# Shaping a nanobody against a streptococcal NrdI-like protein

The starting design is a 123-residue nanobody that rests mainly through its CDR2 region on the target, a putative NrdI-like protein from Streptococcus. All structures and binding effects here come from computation, not from experiment.

Target sequence: MITLVFYSLTGQCRRFVDKLGLLDTSIELKSTANYPRMTSPFILLVPSYDDSDVELVDDFLTENVALCQGLLGSGNRNFGPEFCKTARRYAQTYGLPILHEFEFNGTDQDLEYVKGILSHES

Starting nanobody: QVQLQESGGGLVQPGGSLRLSCAASGFTFSRATMSWVRQAPGEGREWVSDILAVIGATFYADSVKGRFTIARDNVKNTLYLLMDSLKSDDTAVYYCARKEGGPGGGTLGGLHWGQGTQVTVSS

Predicted complex (target, then binder):
Amino acid sequence: MITLVFYSLTGQCRRFVDKLGLLDTSIELKSTANYPRMTSPFILLVPSYDDSDVELVDDFLTENVALCQGLLGSGNRNFGPEFCKTARRYAQTYGLPILHEFEFNGTDQDLEYVKGILSHES
Amino acid sequence: QVQLQESGGGLVQPGGSLRLSCAASGFTFSRATMSWVRQAPGEGREWVSDILAVIGATFYADSVKGRFTIARDNVKNTLYLLMDSLKSDDTAVYYCARKEGGPGGGTLGGLHWGQGTQVTVSS
């Protein structure tokens, strides 16, 4: 199973990971902790925030992009063209695929799709 | 710039098989999530299958699960749909599509579409 790395400022991404049953095996990026240098492939889940609110994630991804297999975005469709803007910015900046996008803490269909992504054997 | 050209459609009897192909150019094929979508006469478009960029995970609509197989050849820049156990309800124009961002799993989130290839299943 591919390692899930996530950031959660308001708890929506954390709740999605909790609903997946993966909190204990996933890596949460926190504003005050040393985050690991990755040694295995991972998928990055990010919420949509202003650039100043995701500087920790920017720093993590810059150091670890070679092992990133793709992005998951959480957003709010009321933002229209800015839906999942943080994930979309990273996809464009680093040439990474967006594997799935969902709203807030996701639906059951979102959980099923992401479980399929994480369980996929390369 | 982006070009997608479907082929391999035709007339087939129920229970038959077809392999659809989609030749792609104008983008980095290996980094793109690709989809098959179909449109039956008088109906809206229906998502059929996804194959994700990089990791290559595959997803299918319930109506085709177990009968259709999506595959890609990143050397030839070609997307495939292997269709087995065809039914009359599979009669449609089949399109390949490049997805850029947006939700997966049963969505029509492609920005670029091919011209389509007709599949007709009739006895």

Numbering runs sequentially along each chain, without an antibody scheme. In CDR2, L52 lies against target L99, Y113 and I117, while F59 covers target Y113, G116 and I117, and D50 hydrogen-bonds to that same tyrosine. Binder A53 and V54 meet target P97. Binder I55 touches target Q69 and forms a backbone hydrogen bond to target H120, on which binder A57 also rests. From CDR1, R31 hydrogen-bonds to the backbone of target G95, and from CDR3, P103 leans on target H100.

Every swap is in the nanobody. Each variant is compared with the parent sequence, meaning the best design up to that point.

## The CDR2 face and its neighboring loops

Is the predicted effect of A53->P with T107->N on affinity positive, negative, or null? Strongly positive, and this variant becomes the parent sequence. Proline keeps alanine's contact with target P97 and also reaches target L99, while binder R31 settles against target G95. The ring plausibly fills a nonpolar patch and stiffens CDR2. Position 107 has no lasting contact before or after, though its contribution cannot be separated out.

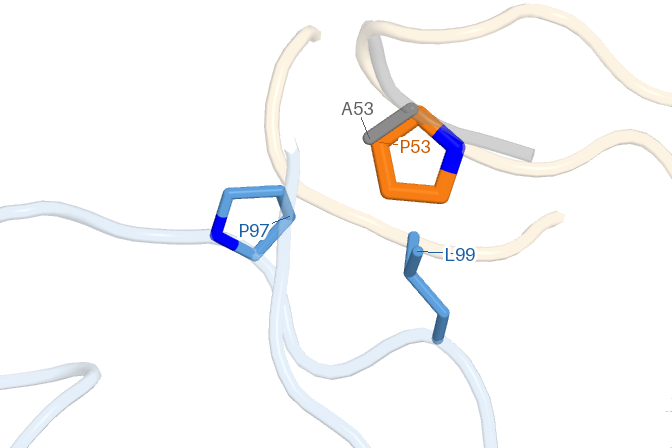
A53->P beside target P97 and L99, with the old side chain gray, the new one orange and target residues blue. In every panel, a dashed line is a polar contact in that particular model; the discussion ignores those that don't recur across predictions.

Does a variant with D50->M, G101->N and P103->T retain, exceed, or fall short of the parent sequence's predicted binding? It falls far short, and no reliable placement on the target emerges. Methionine cannot reproduce aspartate's hydrogen bond to target Y113, which may matter. The replaced CDR3 residues only graze the target but could help shape the loop.

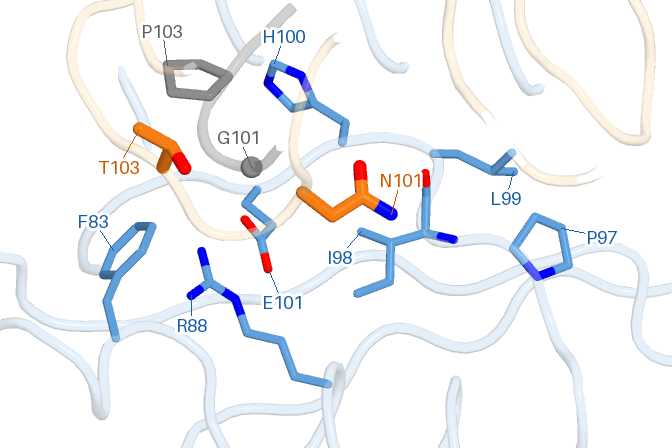
G101->N and P103->T, laid onto the parent's pose, near target R88, H100 and E101.

How does predicted affinity change with D50->Y, P53->A and F59->L? It falls sharply, leaving the binding geometry uncertain. In the parent sequence, binder D50 and F59 both engage target Y113, and binder P53 spans target P97 and L99. Disturbing both patches at once probably removes too much support.

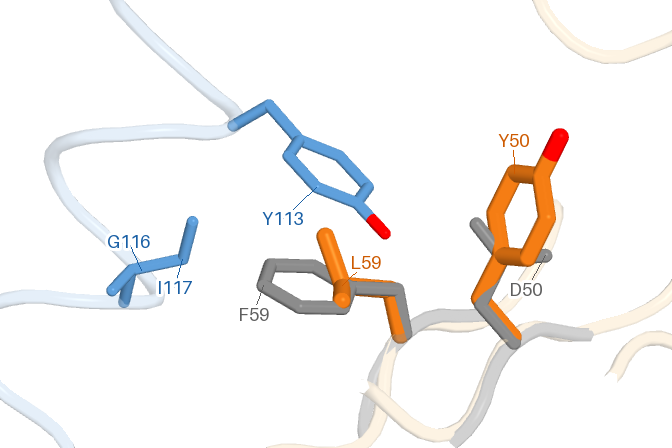
F59->L and D50->Y, laid onto the parent's pose, with target Y113, G116 and I117.

Briefly, what do P53->W, A57->Q and G102->H do to predicted binding? They impair it severely, and the nanobody finds no convincing pose. Each swap enlarges a compact residue at the interface: P53 by target P97 and L99, A57 by target H120, and G102, whose backbone bonds to target E101. Crowding is a reasonable guess.

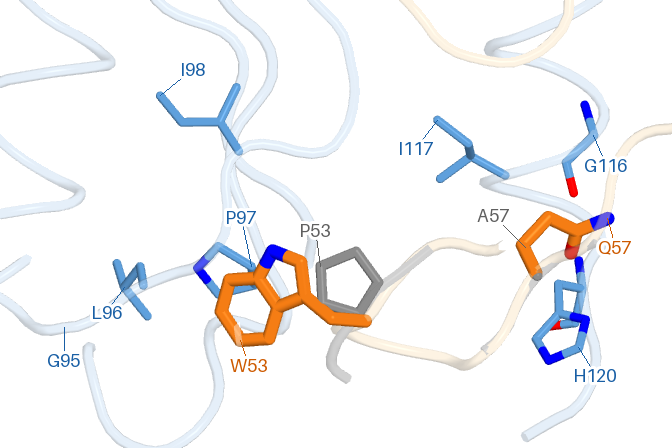
P53->W and A57->Q, laid onto the parent's pose, near target P97, I117 and H120.

If the parent sequence acquires R31->Y and P53->V, which way is binding expected to move? Steeply downward, with no trustworthy model of the complex. Binder R31 no longer offers its flexible side chain to target G95. Valine is still nonpolar enough for target P97 and L99, so proline's shape may count, although either swap could be responsible.

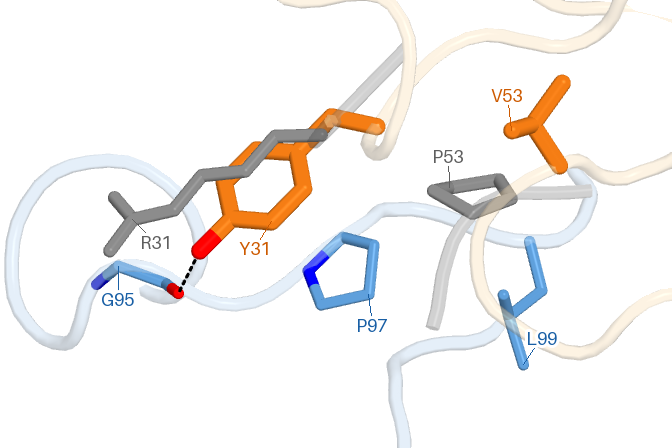
R31->Y and P53->V with target G95, P97 and L99.

Do V54->I, G102->V and P103->G have a positive, negative, or null effect on computed affinity? A strongly negative one. Isoleucine preserves the contact with target P97, but position 102 loses its backbone hydrogen bond to target E101, and binder R31 stops packing against target G95. Branched valine followed by flexible glycine may favor a different CDR3 conformation.

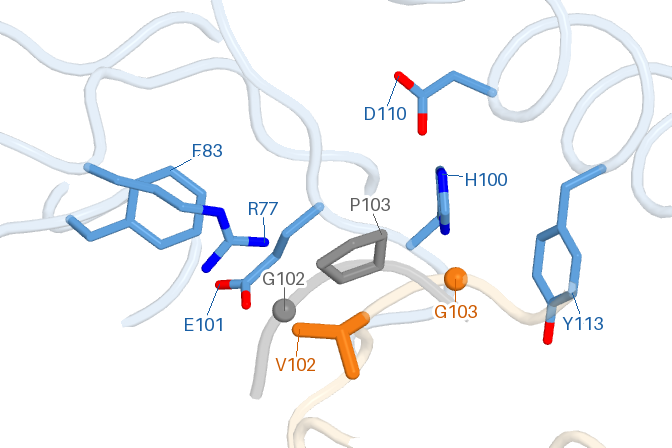
G102->V and P103->G near target R77, H100 and E101.

With D50->W and F59->I, does modelled binding match, exceed, or fall short of the parent sequence's? It falls short by a wide margin, and the pose is unresolved. Tryptophan puts a bulky ring where a small carboxylate bonds to target Y113, and isoleucine lacks the flat face that phenylalanine lays across target Y113, G116 and I117. Either could spoil the fit to this helix.

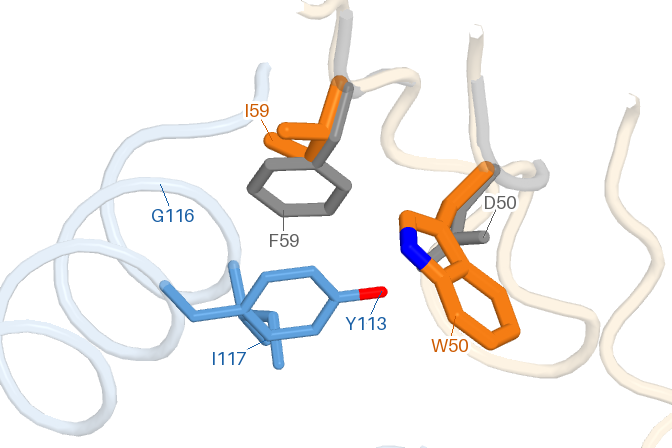
F59->I and D50->W, laid onto the parent's pose, beside target Y113, G116 and I117.

## CDR3 and the contacts around it

What happens to predicted affinity with G106->P and G109->A? It rises, and both swaps enter the parent sequence. Neither glycine has a stable target contact. Afterward, P106 only brushes target Q109, binder A109 still has no partner, and binder L52 loses its packing with target Y113. These contacts do not explain the gain, though a less floppy CDR3 might.

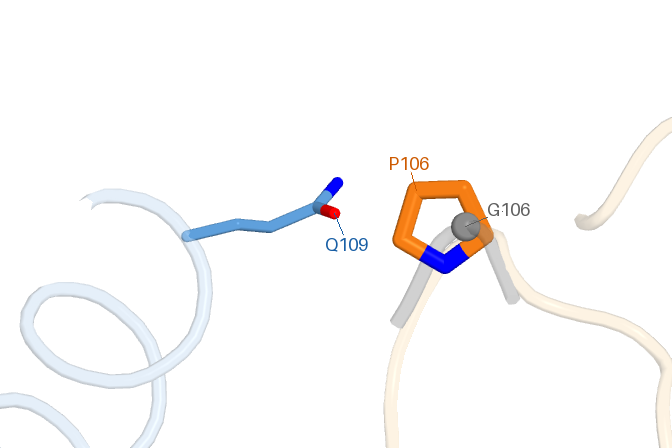
G106->P beside target Q109.

In short, how do F59->W and G101->E affect predicted binding? They impair it greatly, and no dependable pose remains. Tryptophan may be too large for phenylalanine's place against target Y113, G116 and I117. The new glutamate replaces a glycine lying near both target R88 and target E101, so it could meet attraction or repulsion.

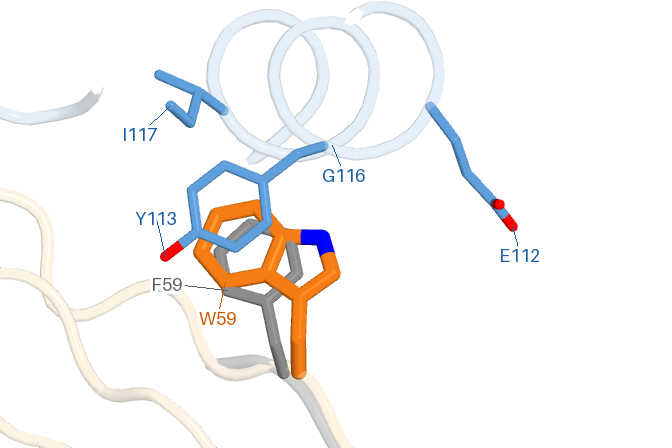
F59->W with target E112, Y113, G116 and I117.

Suppose the parent sequence takes on L52->F and G102->I: where does predicted binding go? Far downward, without a credible docking arrangement. Phenylalanine may overfill leucine's space beside target L99 and I117. Isoleucine may distort the stretch where binder G102 hydrogen-bonds, backbone to backbone, with target E101.

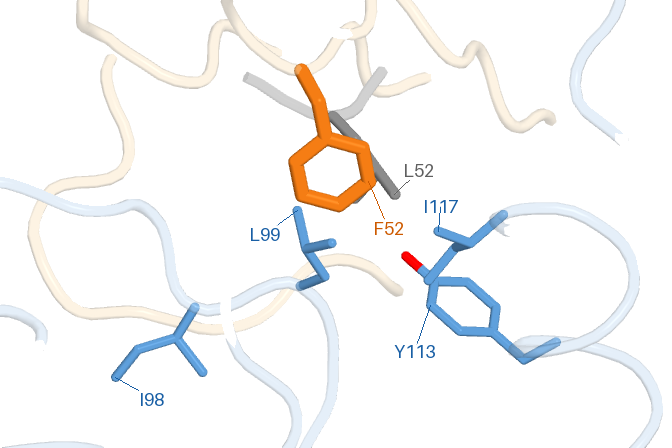
L52->F among target I98, L99, Y113 and I117.

Is the modelled effect of R31->Q with A57->L positive, negative, or null? Heavily negative. Glutamine only skims target G95, L96 and P97, giving up arginine's packing and hydrogen bond at G95. Leucine adds target I117 to its H120 contact, binder I55 shifts from target Q69 to L99 and H120, and binder L52 regains target Y113. The added packing apparently fails to offset what is lost.

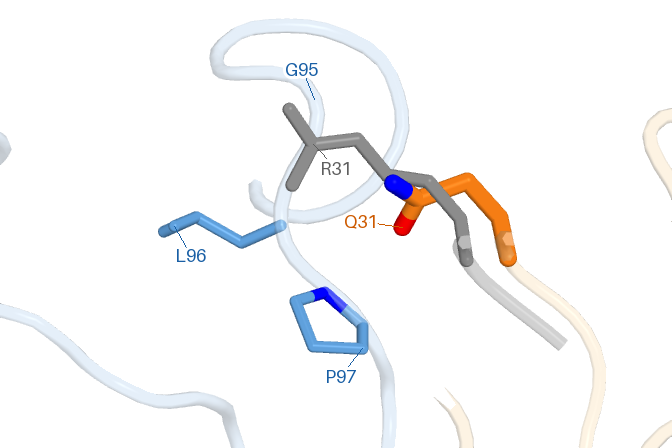
R31->Q beside target G95, L96 and P97.

Does the variant carrying R31->Y, G101->K and G102->S keep, surpass, or fall below the parent sequence's predicted binding? It falls far below. Tyrosine still rests on target G95 but makes no hydrogen bond there, and S102 loses glycine's backbone bonding to target E101. Binder K101 gains a backbone hydrogen bond to target R88, yet brings a positive charge toward that arginine. The lost bonds are a plausible cause.

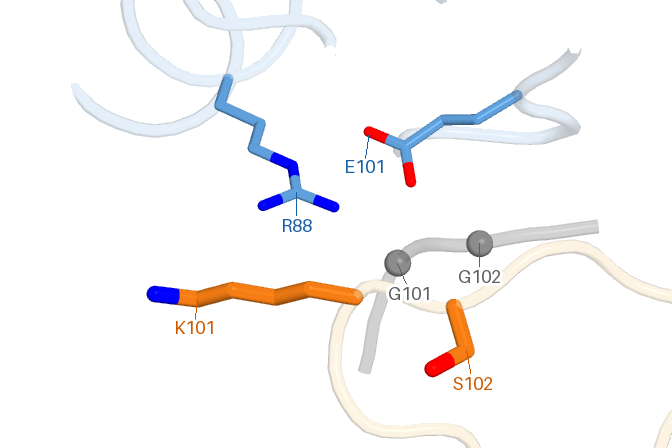
G102->S and G101->K with target R88 and E101.

## The target strand, nearby arginines and helix

How does predicted affinity respond to V54->F, P103->N and G104->P? It drops steeply, and the complex cannot be placed with confidence. Binder G104 forms a backbone hydrogen bond to target H100 in the parent sequence; proline, with a constrained backbone and no amide hydrogen, could disrupt it. Phenylalanine also adds bulk where valine meets target Q69 and P97.

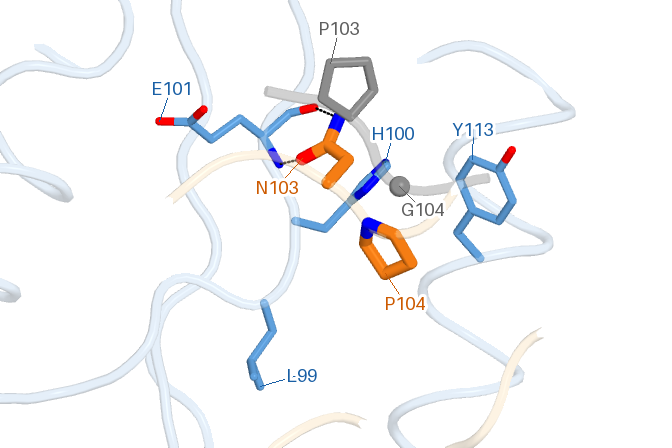
P103->N and G104->P near target L99, H100, E101 and Y113.

Put simply, what do V54->F and P103->Y mean for expected binding? They impair it badly. Phenylalanine keeps valine's contacts with target Q69 and P97. Where proline only grazes target H100 and E101, tyrosine hydrogen-bonds to target R77 and lies against R77 and F83. Binder L52 recovers target Y113, but binder R31 loses its hydrogen bond to target G95. The contacts alone hardly account for so large a drop.

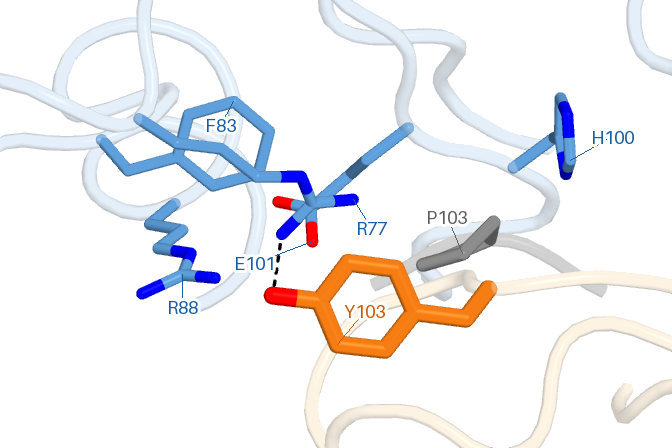
P103->Y among target R77, F83, H100 and E101.

If G101->K and P106->D enter the parent sequence, which direction does modelled binding take? Sharply downward, with no well-defined pose. Lysine replaces a glycine near target R88, so charge repulsion is a candidate explanation. Aspartate removes a proline that only brushes target Q109, and its share of the effect is unknown.

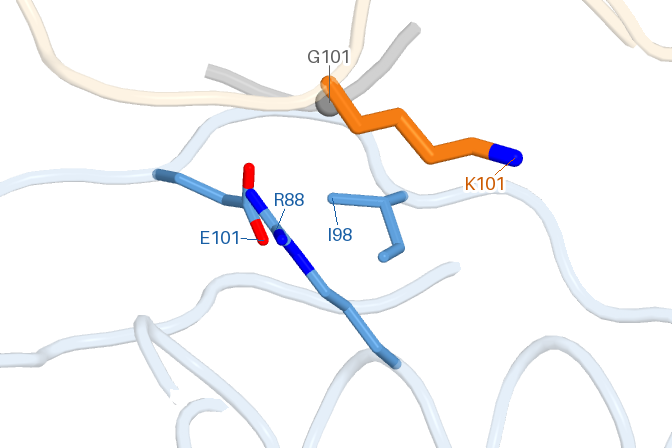
G101->K near target R88, I98 and E101.

Are P53->L, F59->L and G105->I together positive, negative, or null for predicted affinity? Strongly negative. Position 53 lets go of target P97 and L99, and position 59 no longer reaches target I117. Isoleucine turns a glancing contact into packing against target H100, Q109 and Y113, and further packing appears elsewhere. However, binder G102 loses its backbone-to-backbone bond with target E101, and binder G104 its bond to target H100. The new contacts seem a poor trade.

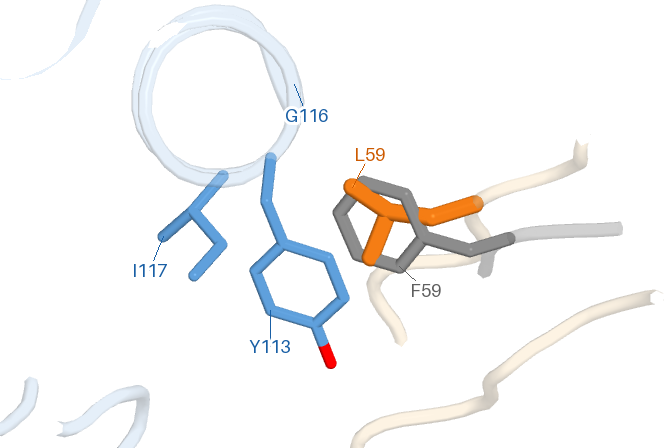
F59->L against target Y113, G116 and I117.

Does a variant with K99->R, G101->D and P106->G retain, exceed, or fall short of the parent sequence's computed binding? It exceeds it and becomes the parent sequence. Where glycine makes only faint contact, aspartate forms salt bridges with target R77 and R88. These probably outweigh the nearby like charge of target E101 and the loss of binder G102's backbone-to-backbone bond with it. Binder R99 and G106 have no steady partners, but no swap is tested alone. The earlier glutamate at 101 comes paired with F59->W, so its poor result need not argue against a negative charge.

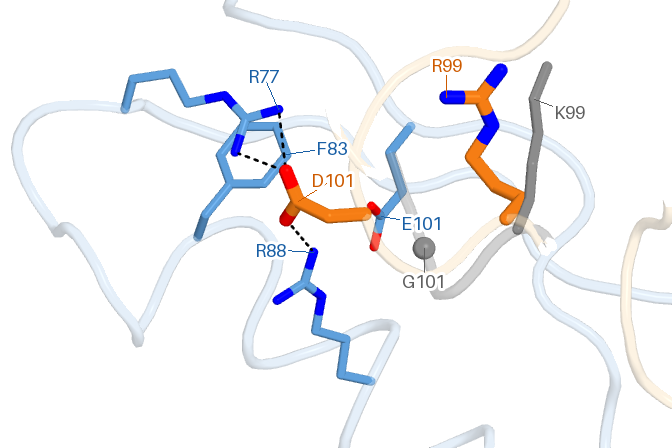
G101->D and K99->R with target R77, F83, R88 and E101.

Briefly, how does predicted binding fare with E100->L, G102->I and P103->L? It suffers greatly, and no reliable pose is found. In the parent sequence, binder E100 grazes target R88, while binder G102 and P103 meet target E101 through a backbone hydrogen bond and packing, respectively. Bulky, greasy side chains probably suit neither this charged surface nor the loop's shape.

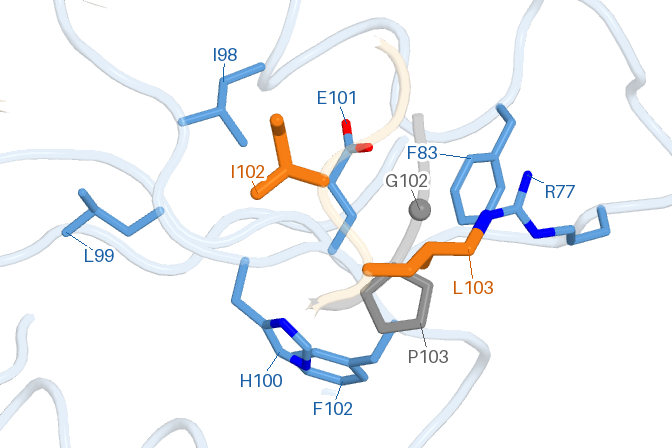
G102->I and P103->L near target R77, F83, H100 and E101.

## The whole interface

The best design overall carries A53->P, K99->R, G101->D, T107->N and G109->A, with position 106 back at glycine. It is predicted to bind far better than the starting design, and its interface is modelled with confidence.

Final nanobody: QVQLQESGGGLVQPGGSLRLSCAASGFTFSRATMSWVRQAPGEGREWVSDILPVIGATFYADSVKGRFTIARDNVKNTLYLLMDSLKSDDTAVYYCARREDGPGGGNLAGLHWGQGTQVTVSS

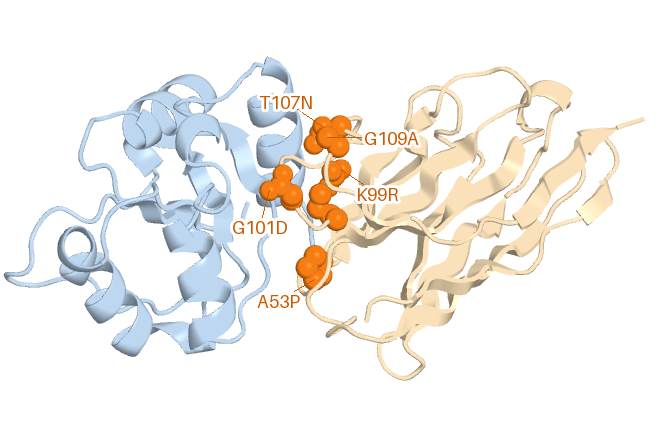
The final complex, with the target pale blue, the binder pale orange and side chains that differ from the start as orange spheres.

The predictions favor a closely fitted, mostly nonpolar CDR2. Binder L52, P53 and V54 cover the patch formed by target P97, L99, Y113 and I117, while binder I55 and a small A57 meet target H120. Against the target helix, the preferred pair is phenylalanine at 59 for packing and aspartate at 50 for the hydrogen bond to target Y113. In CDR1, arginine at 31 holds the backbone of target G95.

In CDR3, the predictions favor aspartate at 101, facing target R77 and R88, followed by glycine, proline and glycine, a compact stretch whose backbone bonds to target E101 and H100.

They disfavor lysine at binder 101, any tested replacement of binder G102, bulky aromatics at binder positions 50 and 52 to 54, and extra packing gained at the expense of existing hydrogen bonds. Because every variant combines swaps, each single-position preference remains an inference.